# Tuning a minibinder against a DUF3575 protein

The target was a DUF3575 domain-containing protein from Bacteroidota.

Target sequence: MRIKWIIFVFFGLLGTKGFSQTDKETTRKTDYLTFQTGFIVDGYNSLGVRTFFEYQRDLMKNWQYGISYEHSRHFGFFMTDQLYDLNSNLSQLSINGYYKLNLIKDRLFWTGGLGLGALHVNWDDNDSFGATINASLTLNIRVTKRLYFESSPLIVLIPFNRIYYSPMNIDHFDNFYAFTFFPFGIKVKL

Starting binder sequence: SEEEKKVYKEAIEFFDKARKKLLKLMEEDDEIKKSKAKKLLFIADRFFEKYVLKLPSASPKDKKEIVKKIKKAMKGLTKDYEDIVNN

The predicted pose of the binder on its target:
């Protein structure tokens, strides 16, 4: 377990080093802290609440990178109106890259993000670990000089490996992904 | 208690039958029914492992709550199964 995390952090650092080699703007690197919350549903109809924290930094014109942690607590599974009390917890650490598309420079813009994550899922007495690819689309609105409001209408998380398993056979879990219901958040310019 | 023992025996039989029925549905040609049956089987197996198998070793306070959840889940699984078959 610890060796996997060390390797993951090492490759994340190599990724950020690669981006920094192309940055020619030395006076415009700004740091940000981001927090989001919202509802999440996965491909197994598991309903939960998601929290997301990210440190972001400007890399070059219109490009940013970030290191994020997110957690979702899932309250149960449903098929019809019946909620089965089958809780799970999802936790993910990710390295993300973002491209900024300005609608109004520095005041209103989209960020499109791609990331690689290490996912941990806990349910009952079970733990599962996986690697993920993440994609996001986030609207940013500057509220003050240092404060932004953000909302992500599209967040997709796709693991490379099988996450949930049971004695019964889990080959049927090929289409895991997650959607949020317009999470809302703030971004603070440091 | 006798109620807890009765529910336990009933649940063992119910979930065994439910598992067999859902596996048979997964052999059908209807992709929508197969997908729903896969999800319901996952729910049933998880519920069985979390609550039914752990009922005998639970504390007296927890046993009462688990029995209530088992009864509710058996009714819910019956309804969800019928919804798959009938749609």
């Amino acid at each position: 377990m610890r060796i996997k995390w060390i390797i993951f952090v090492f490759f994340g650092l190599l990724g950020t080093k690669g981006f920094s080699q192309t940055d020619k703007e030395t006076t415009r690197k700004t740091d940000y802290l981001t927090f989001q919350t919202g509802f999440i549903v996965d491909g197994y109809n598991s309903l939960g609440v998601r929290t997301f924290f990210e440190y972001q930094r400007d890399l070059m014109k219109n490009w940013q990178y970030g290191i994020s942690y997110e957690h979702s607590r899932h309250f149960g599974f449903f098929m019809t109106d019946q909620l089965y009390d089958l809780n799970s917890n999802l936790s993910q650490l990710s390295i993300n890259g973002y491209y900024k598309l300005n609608l109004i420079k520095d005041r209103l813009f989209w960020t499109g993000g791609l990331g690689l994550g290490a996912l941990h899922v806990n349910w009952d007495d079970n733990d599962s670990f996986g690697a993920t690819i993440n994609a996001s689309l986030t609207l940013n609105i500057r509220v003050t000089k240092r404060l932004y409001f953000e909302s992500s209408p599209l967040i997709v998380l796709i693991p490379f490996n099988r996450i949930y398993y049971s004695p019964m056979n889990i080959d049927h879990f090929d289409n895991f992904y997650a959607f949020t219901f317009f999470p809302f958040g703030i971004k603070v310019k440091l | 208690s006798e109620e807890e023992k009765k529910v336990y025996k009933e649940a063992i039989e119910f979930f065994d039958k439910a598992r067999k029925k859902l596996l048979k549905l997964m052999e059908e040609d209807d992709e929508i029914k197969k997908s729903k049956a896969k999800k319901l089987l996952f729910i049933a197996d998880r519920f069985f492992e979390k609550y039914v198998l752990k009922l005998p070793s639970a504390s007296p306070k927890d046993k009462k709550e688990i029995v209530k959840k088992i009864k509710k889940a058996m009714k819910g699984l019956t309804k969800d199964y019928e919804d798959i078959v009938n749609n």

Every structure here was predicted, and each effect rests on a model's rating of the interface rather than on measurement.

## 1. K36R + K54A

On binder helix 2, K36 rested against target M79, while K54 formed a salt bridge with target D125. The mutant was computed to be neutral, so the starting design remained the running best. R36 only grazed M79 and A54 had no lasting partner, while binder D45 gained a hydrogen bond to target S166. The lost contacts were perhaps dispensable, or offset by that gain.

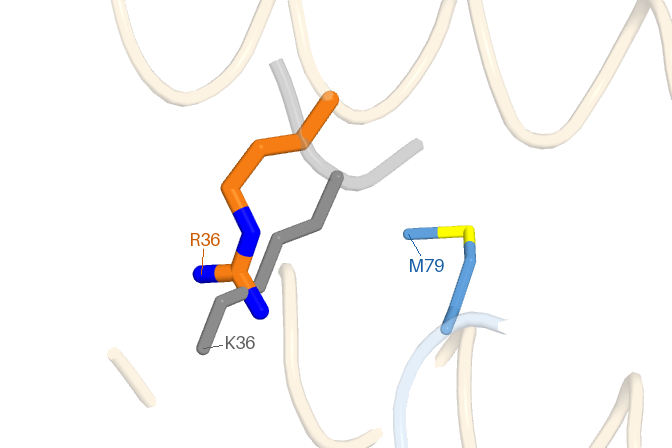
K36R beside target M79, with the old side chain gray, the new one orange and the target blue. Throughout, dashed lines are the polar contacts of just the one model drawn; the text follows the consensus of the predictions, so the two can differ.

## 2. L23K + I43A

Binder L23, on helix 1, had no persistent target contact, whereas I43, on helix 2, nestled among target F77, M79 and Y84. This pair was computed to be strongly unfavorable and was dropped. No reliable binding arrangement emerged. Alanine may have left a hydrophobic cavity, or lysine may have disturbed the binder's fold.

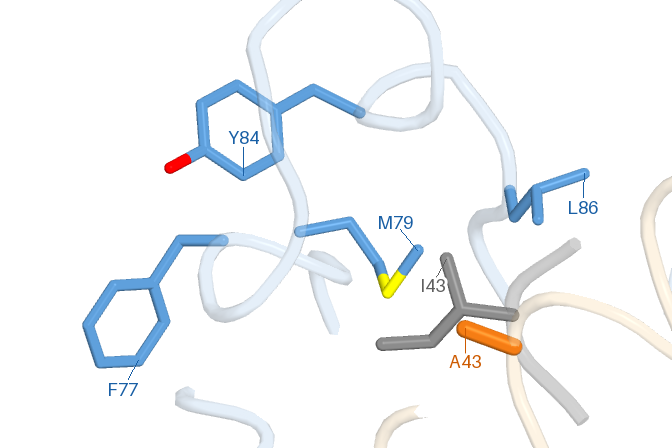
I43A with target F77, M79, Y84 and L86.

## 3. A73G + D80N

On binder helix 3, A73 touched target Y84, and D80 lay against target M79 while hydrogen-bonding to T80 and Y84. The computed effect was very unfavorable, leaving the running best unchanged. The mutant could not be placed with confidence. Glycine might have loosened the helix, and an amide might have accepted hydrogen bonds less well than the carboxylate.

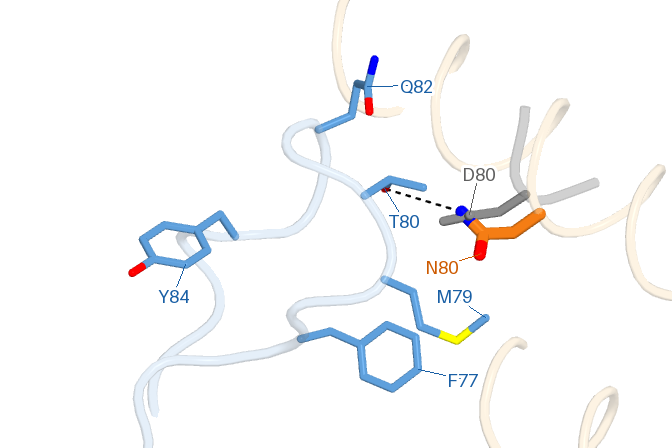
D80N near target M79, T80 and Y84.

## 4. L40A + R46K

On binder helix 2, L40 brushed target M79 and Y84. R46 lay against target L86 and W123, hydrogen-bonded to the N87 backbone and paired with D124. Computed to be unfavorable, the mutant was set aside. A40 met M79, and K46 kept the packing but lost both polar links, suggesting that positive charge alone could not replace arginine's branched hydrogen-bonding group.

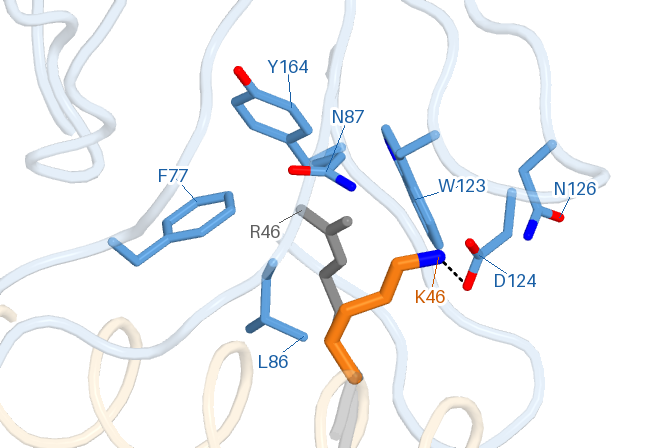
R46K among target L86, N87, W123 and D124.

## 5. L77A + I84Y

On binder helix 3, L77 engaged target Y84 through packing and a backbone hydrogen bond, and I84 skimmed target M79. These mutations were computed to be highly unfavorable and were discarded. With no dependable complex to inspect, lost leucine packing and crowding by the new tyrosine both remained possible causes.

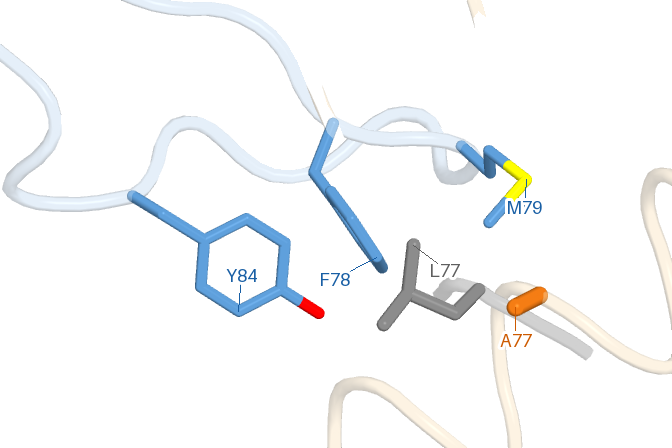
L77A with target F78, M79 and Y84.

## 6. L40M + L77Y

Binder L40 lightly touched target M79 and Y84, and binder L77 sat against that same tyrosine. The prediction was unfavorable, and the starting design stayed. M40 made fuller contact with M79, but Y77 kept only the backbone hydrogen bond to Y84. A rigid ring probably fitted this spot less well than leucine.

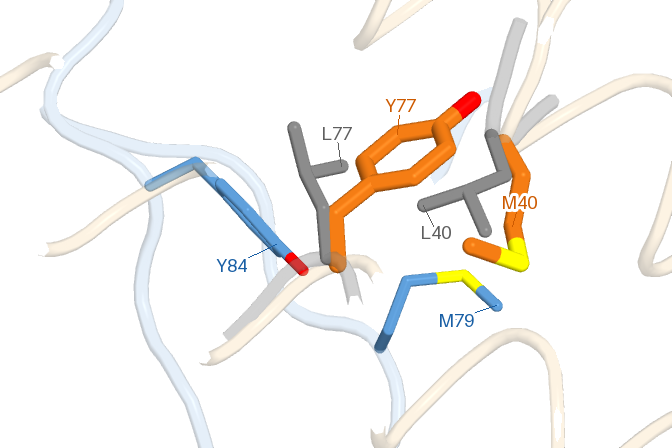
L40M + L77Y beside target M79 and Y84.

## 7. L40E + Y51F

On binder helix 2, L40 just reached target M79 and Y84, while Y51 hydrogen-bonded to the backbone of target D85. The pair was computed to be unfavorable and was not kept. E40 pressed against M79, F51 lacked the hydroxyl for the D85 bond, and binder A73 parted from target Y84. The missing bond, or a charge beside hydrophobic residues, could explain the decline.

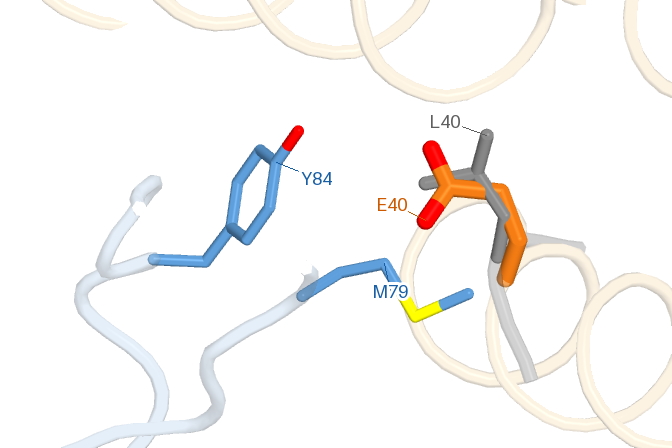
L40E near target M79 and Y84.

## 8. D45I + K50Q

On binder helix 2, D45 touched target M168, and K50 made packing contact and a salt bridge with target D124. The mutant was computed to be favorable and became the running best. I45 reached target I170 as well as M168, while Q50 lay against target L86 and D124. Binder Y51 also met L86, and binder K54 took over the D124 salt bridge. Broader packing may have helped, though neither mutation was tested alone.

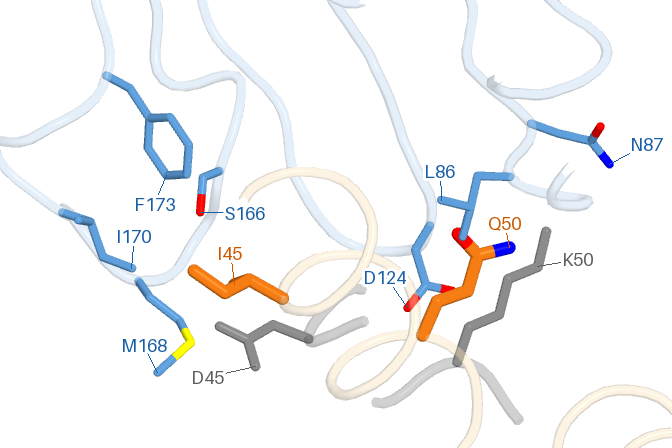
D45I + K50Q with target L86, D124, M168 and I170.

## 9. K69M + D80A

On binder helix 3, K69 paired with the charge of target D85, and D80 touched target M79 and hydrogen-bonded to Y84. Against the new running best, the computed result was strongly unfavorable, and both mutations were dropped. The binder's placement became uncertain, possibly because neither nonpolar replacement could supply the polar links holding this helix.

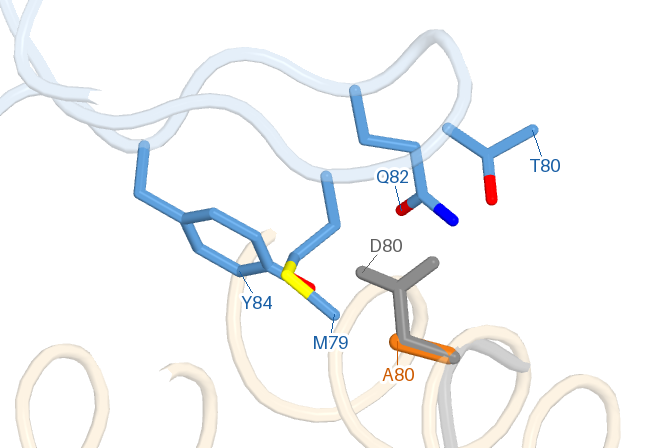
D80A overlaid on the earlier design's pose, near target M79, T80 and Y84.

## 10. F47Y + K69Y

Binder F47, on helix 2, leaned on target L86, and binder K69 formed the salt bridge to target D85. Introducing two tyrosines was computed to be very unfavorable, so the running best held. No trustworthy pose was found. The mutant may have suffered from burying a hydroxyl against leucine, losing the charge pair, or both.

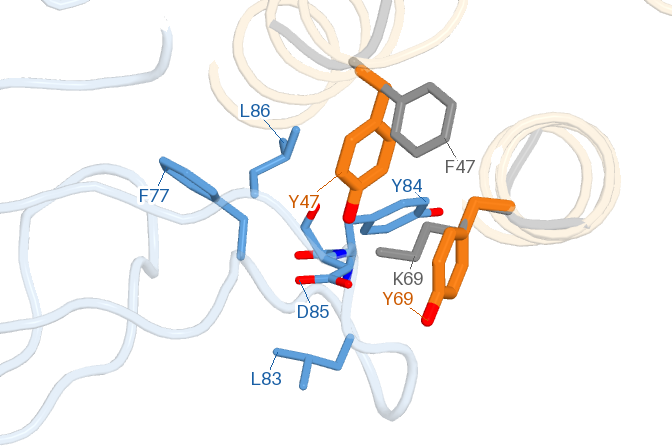
F47Y + K69Y superposed on the earlier design's pose, beside target D85 and L86.

## 11. L23G + R46E

Binder L23 had no regular target partner, while R46 contacted target F77, L86 and W123 and hydrogen-bonded to the N87 backbone. The calculation rated this mutant highly unfavorable, and it was discarded. Its binding geometry was unresolved. Glutamate plausibly lost arginine's hydrogen bonding and repelled the nearby target aspartates, while glycine could have destabilized helix 1.

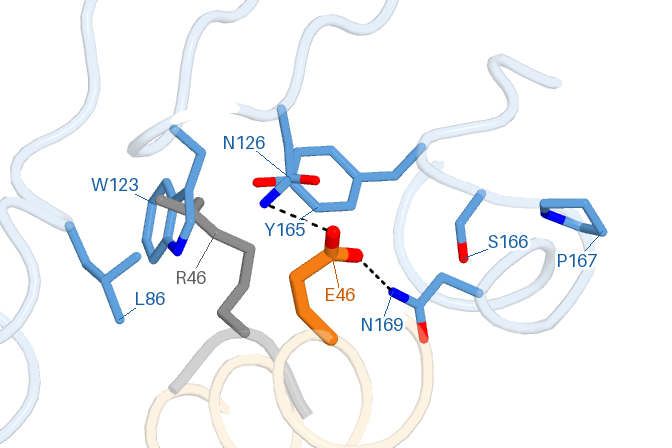
R46E among target L86, W123, Y165 and S166.

## 12. D16A + I45D

Binder D16, on helix 1, made no sustained target contact, and I45, here returned to aspartate, lay against target M168 and I170. Computed to be strongly favorable, this mutant became the running best, with K50Q retained.

A16 also lacked a steady partner, and D45 touched target P167 and M168. Binder M26 now reached M168 too, and binder K39 gained packing and a hydrogen bond with target N45. Alanine favors helices and may have helped the binder settle, but the mutated residues' own contacts did not explain so large a gain.

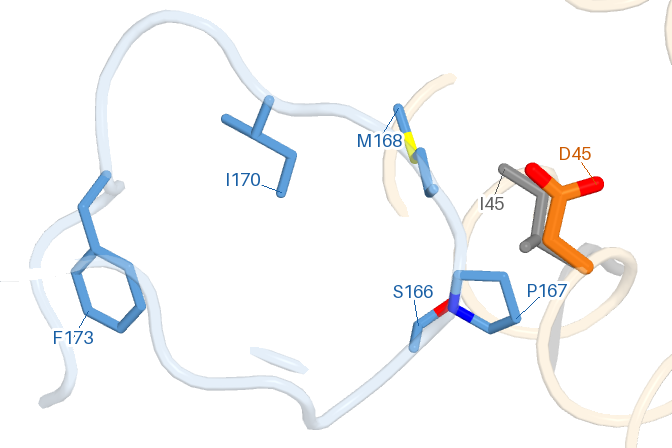
I45D with target P167, M168 and I170.

## 13. K36W + R46I

Binder K36 only grazed target M79. Binder R46 lay against target L86, W123 and S166, hydrogen-bonding to S88 and the backbones of N87 and Y165. Relative to the updated running best, the pair was computed to be very unfavorable and was rejected. W36 rested on M79, and I46 retained L86 and W123 but none of the hydrogen bonds. Hydrophobic contact apparently could not replace that polar network.

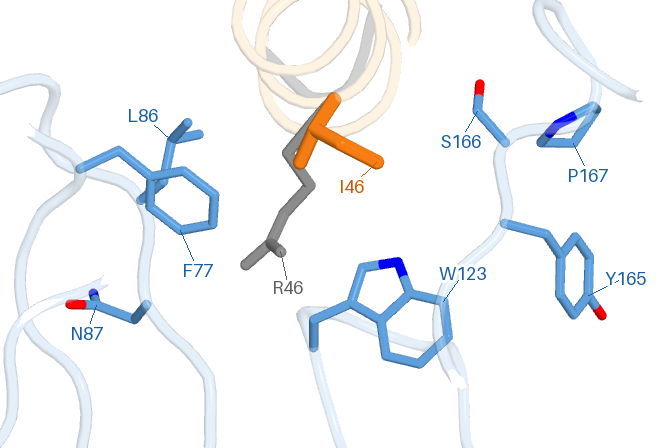
R46I near target L86, N87, W123 and Y165.

## 14. L41F + K79E

Binder L41, on helix 2, sat against target M168, and K79, on helix 3, brushed target Q82. The computed effect was strongly unfavorable, and neither mutation was kept. E79 gained a hydrogen bond to Q82, but binder F41, M26 and F42 all lost hold of M168. The larger ring may have disrupted the cluster around this methionine.

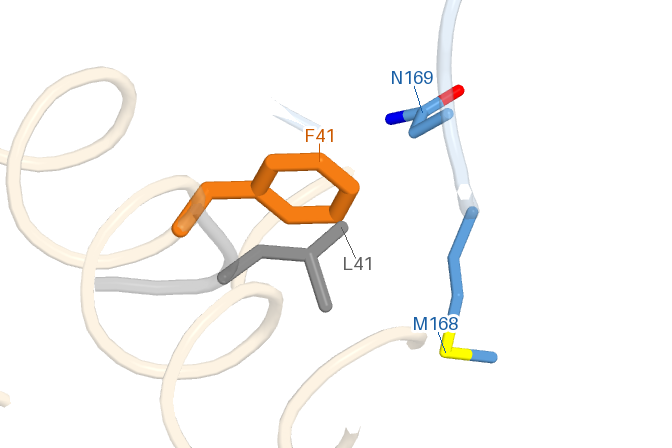
L41F beside target M168 and N169.

## 15. E49Y + Q50K

On binder helix 2, E49 touched target W123 and P167 and hydrogen-bonded to Y164, while Q50 contacted target L86, W123 and D124. This combination was computed to be highly unfavorable, leaving the running best in place. Y49 kept only P167, K50 lost W123, and binder M26 and L41 separated from target M168. Losing the Y164 bond or the W123 packing may have loosened the neighboring contacts.

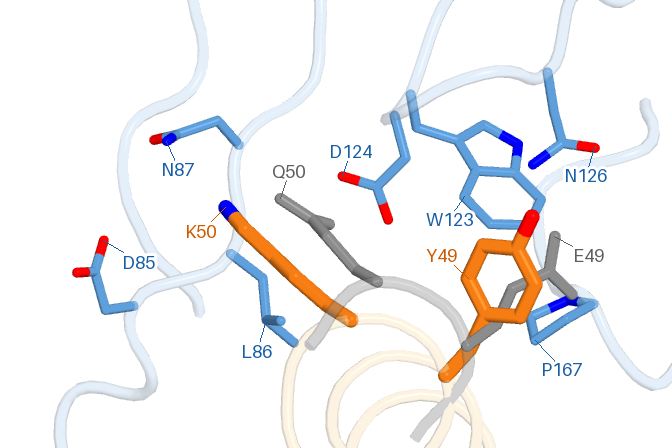
E49Y + Q50K with target L86, W123, D124 and P167.

## 16. F42Y + G76V

Binder F42, on helix 2, was enclosed by target Y44, F77, Y165, S166, M168 and I170, with a backbone hydrogen bond to S166. Binder G76, on helix 3, made backbone hydrogen bonds to target Q82 and Y84. The mutant was computed to be strongly unfavorable and was dropped. The binder shifted: Y42 touched only target Y44, F77 and P167, and V76 traded its hydrogen bonds for packing. Either site may have lacked room for extra atoms.

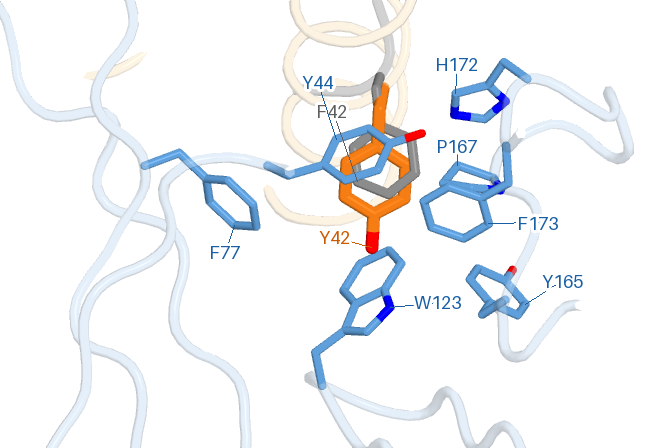
F42Y among target Y44, F77, Y165 and P167.

## What the predictions favor

The best design was mutant 12, which carried D16A + K50Q relative to the start and was computed to be far more favorable.

Final sequence: SEEEKKVYKEAIEFFAKARKKLLKLMEEDDEIKKSKAKKLLFIADRFFEQYVLKLPSASPKDKKEIVKKIKKAMKGLTKDYEDIVNN

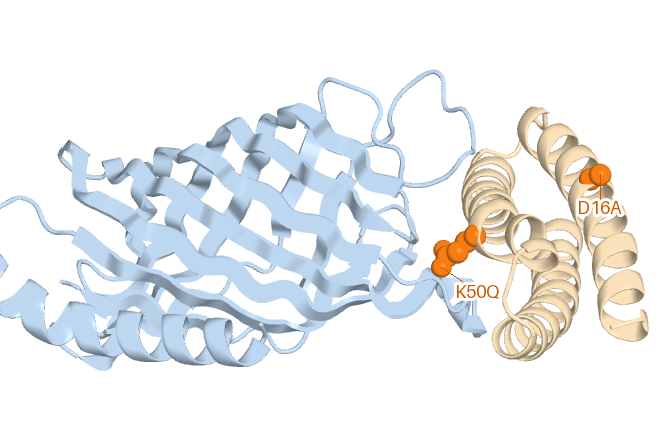
The final complex, with the target pale blue, the binder pale orange and the D16A + K50Q side chains as orange spheres.

The predictions favor a hydrophobic face on binder helix 2: F42 in the pocket lined by target Y44, F77 and Y165, I43 against target F77, M79 and Y84, and F47 on target L86. Binder L41 and helix 1's M26 help surround target M168.

Polar contacts frame this face. Binder position 46 appears to need arginine, which bonded to target N87, S88 and Y165. Binder E49, Y51 and K69 add links to target Y164 and D85. On helix 3, small A73 and G76, aliphatic L77 and acidic D80 cradle target Y84. Alanine at binder position 16 and neutral glutamine at 50 were favored together.

The predictions argue against shrinking binder I43 or L77, enlarging L41, F42 or G76, replacing R46, and stripping the polar groups from Y51, K69 or D80. Because every mutant carried two mutations, each of these single-position preferences remains an inference.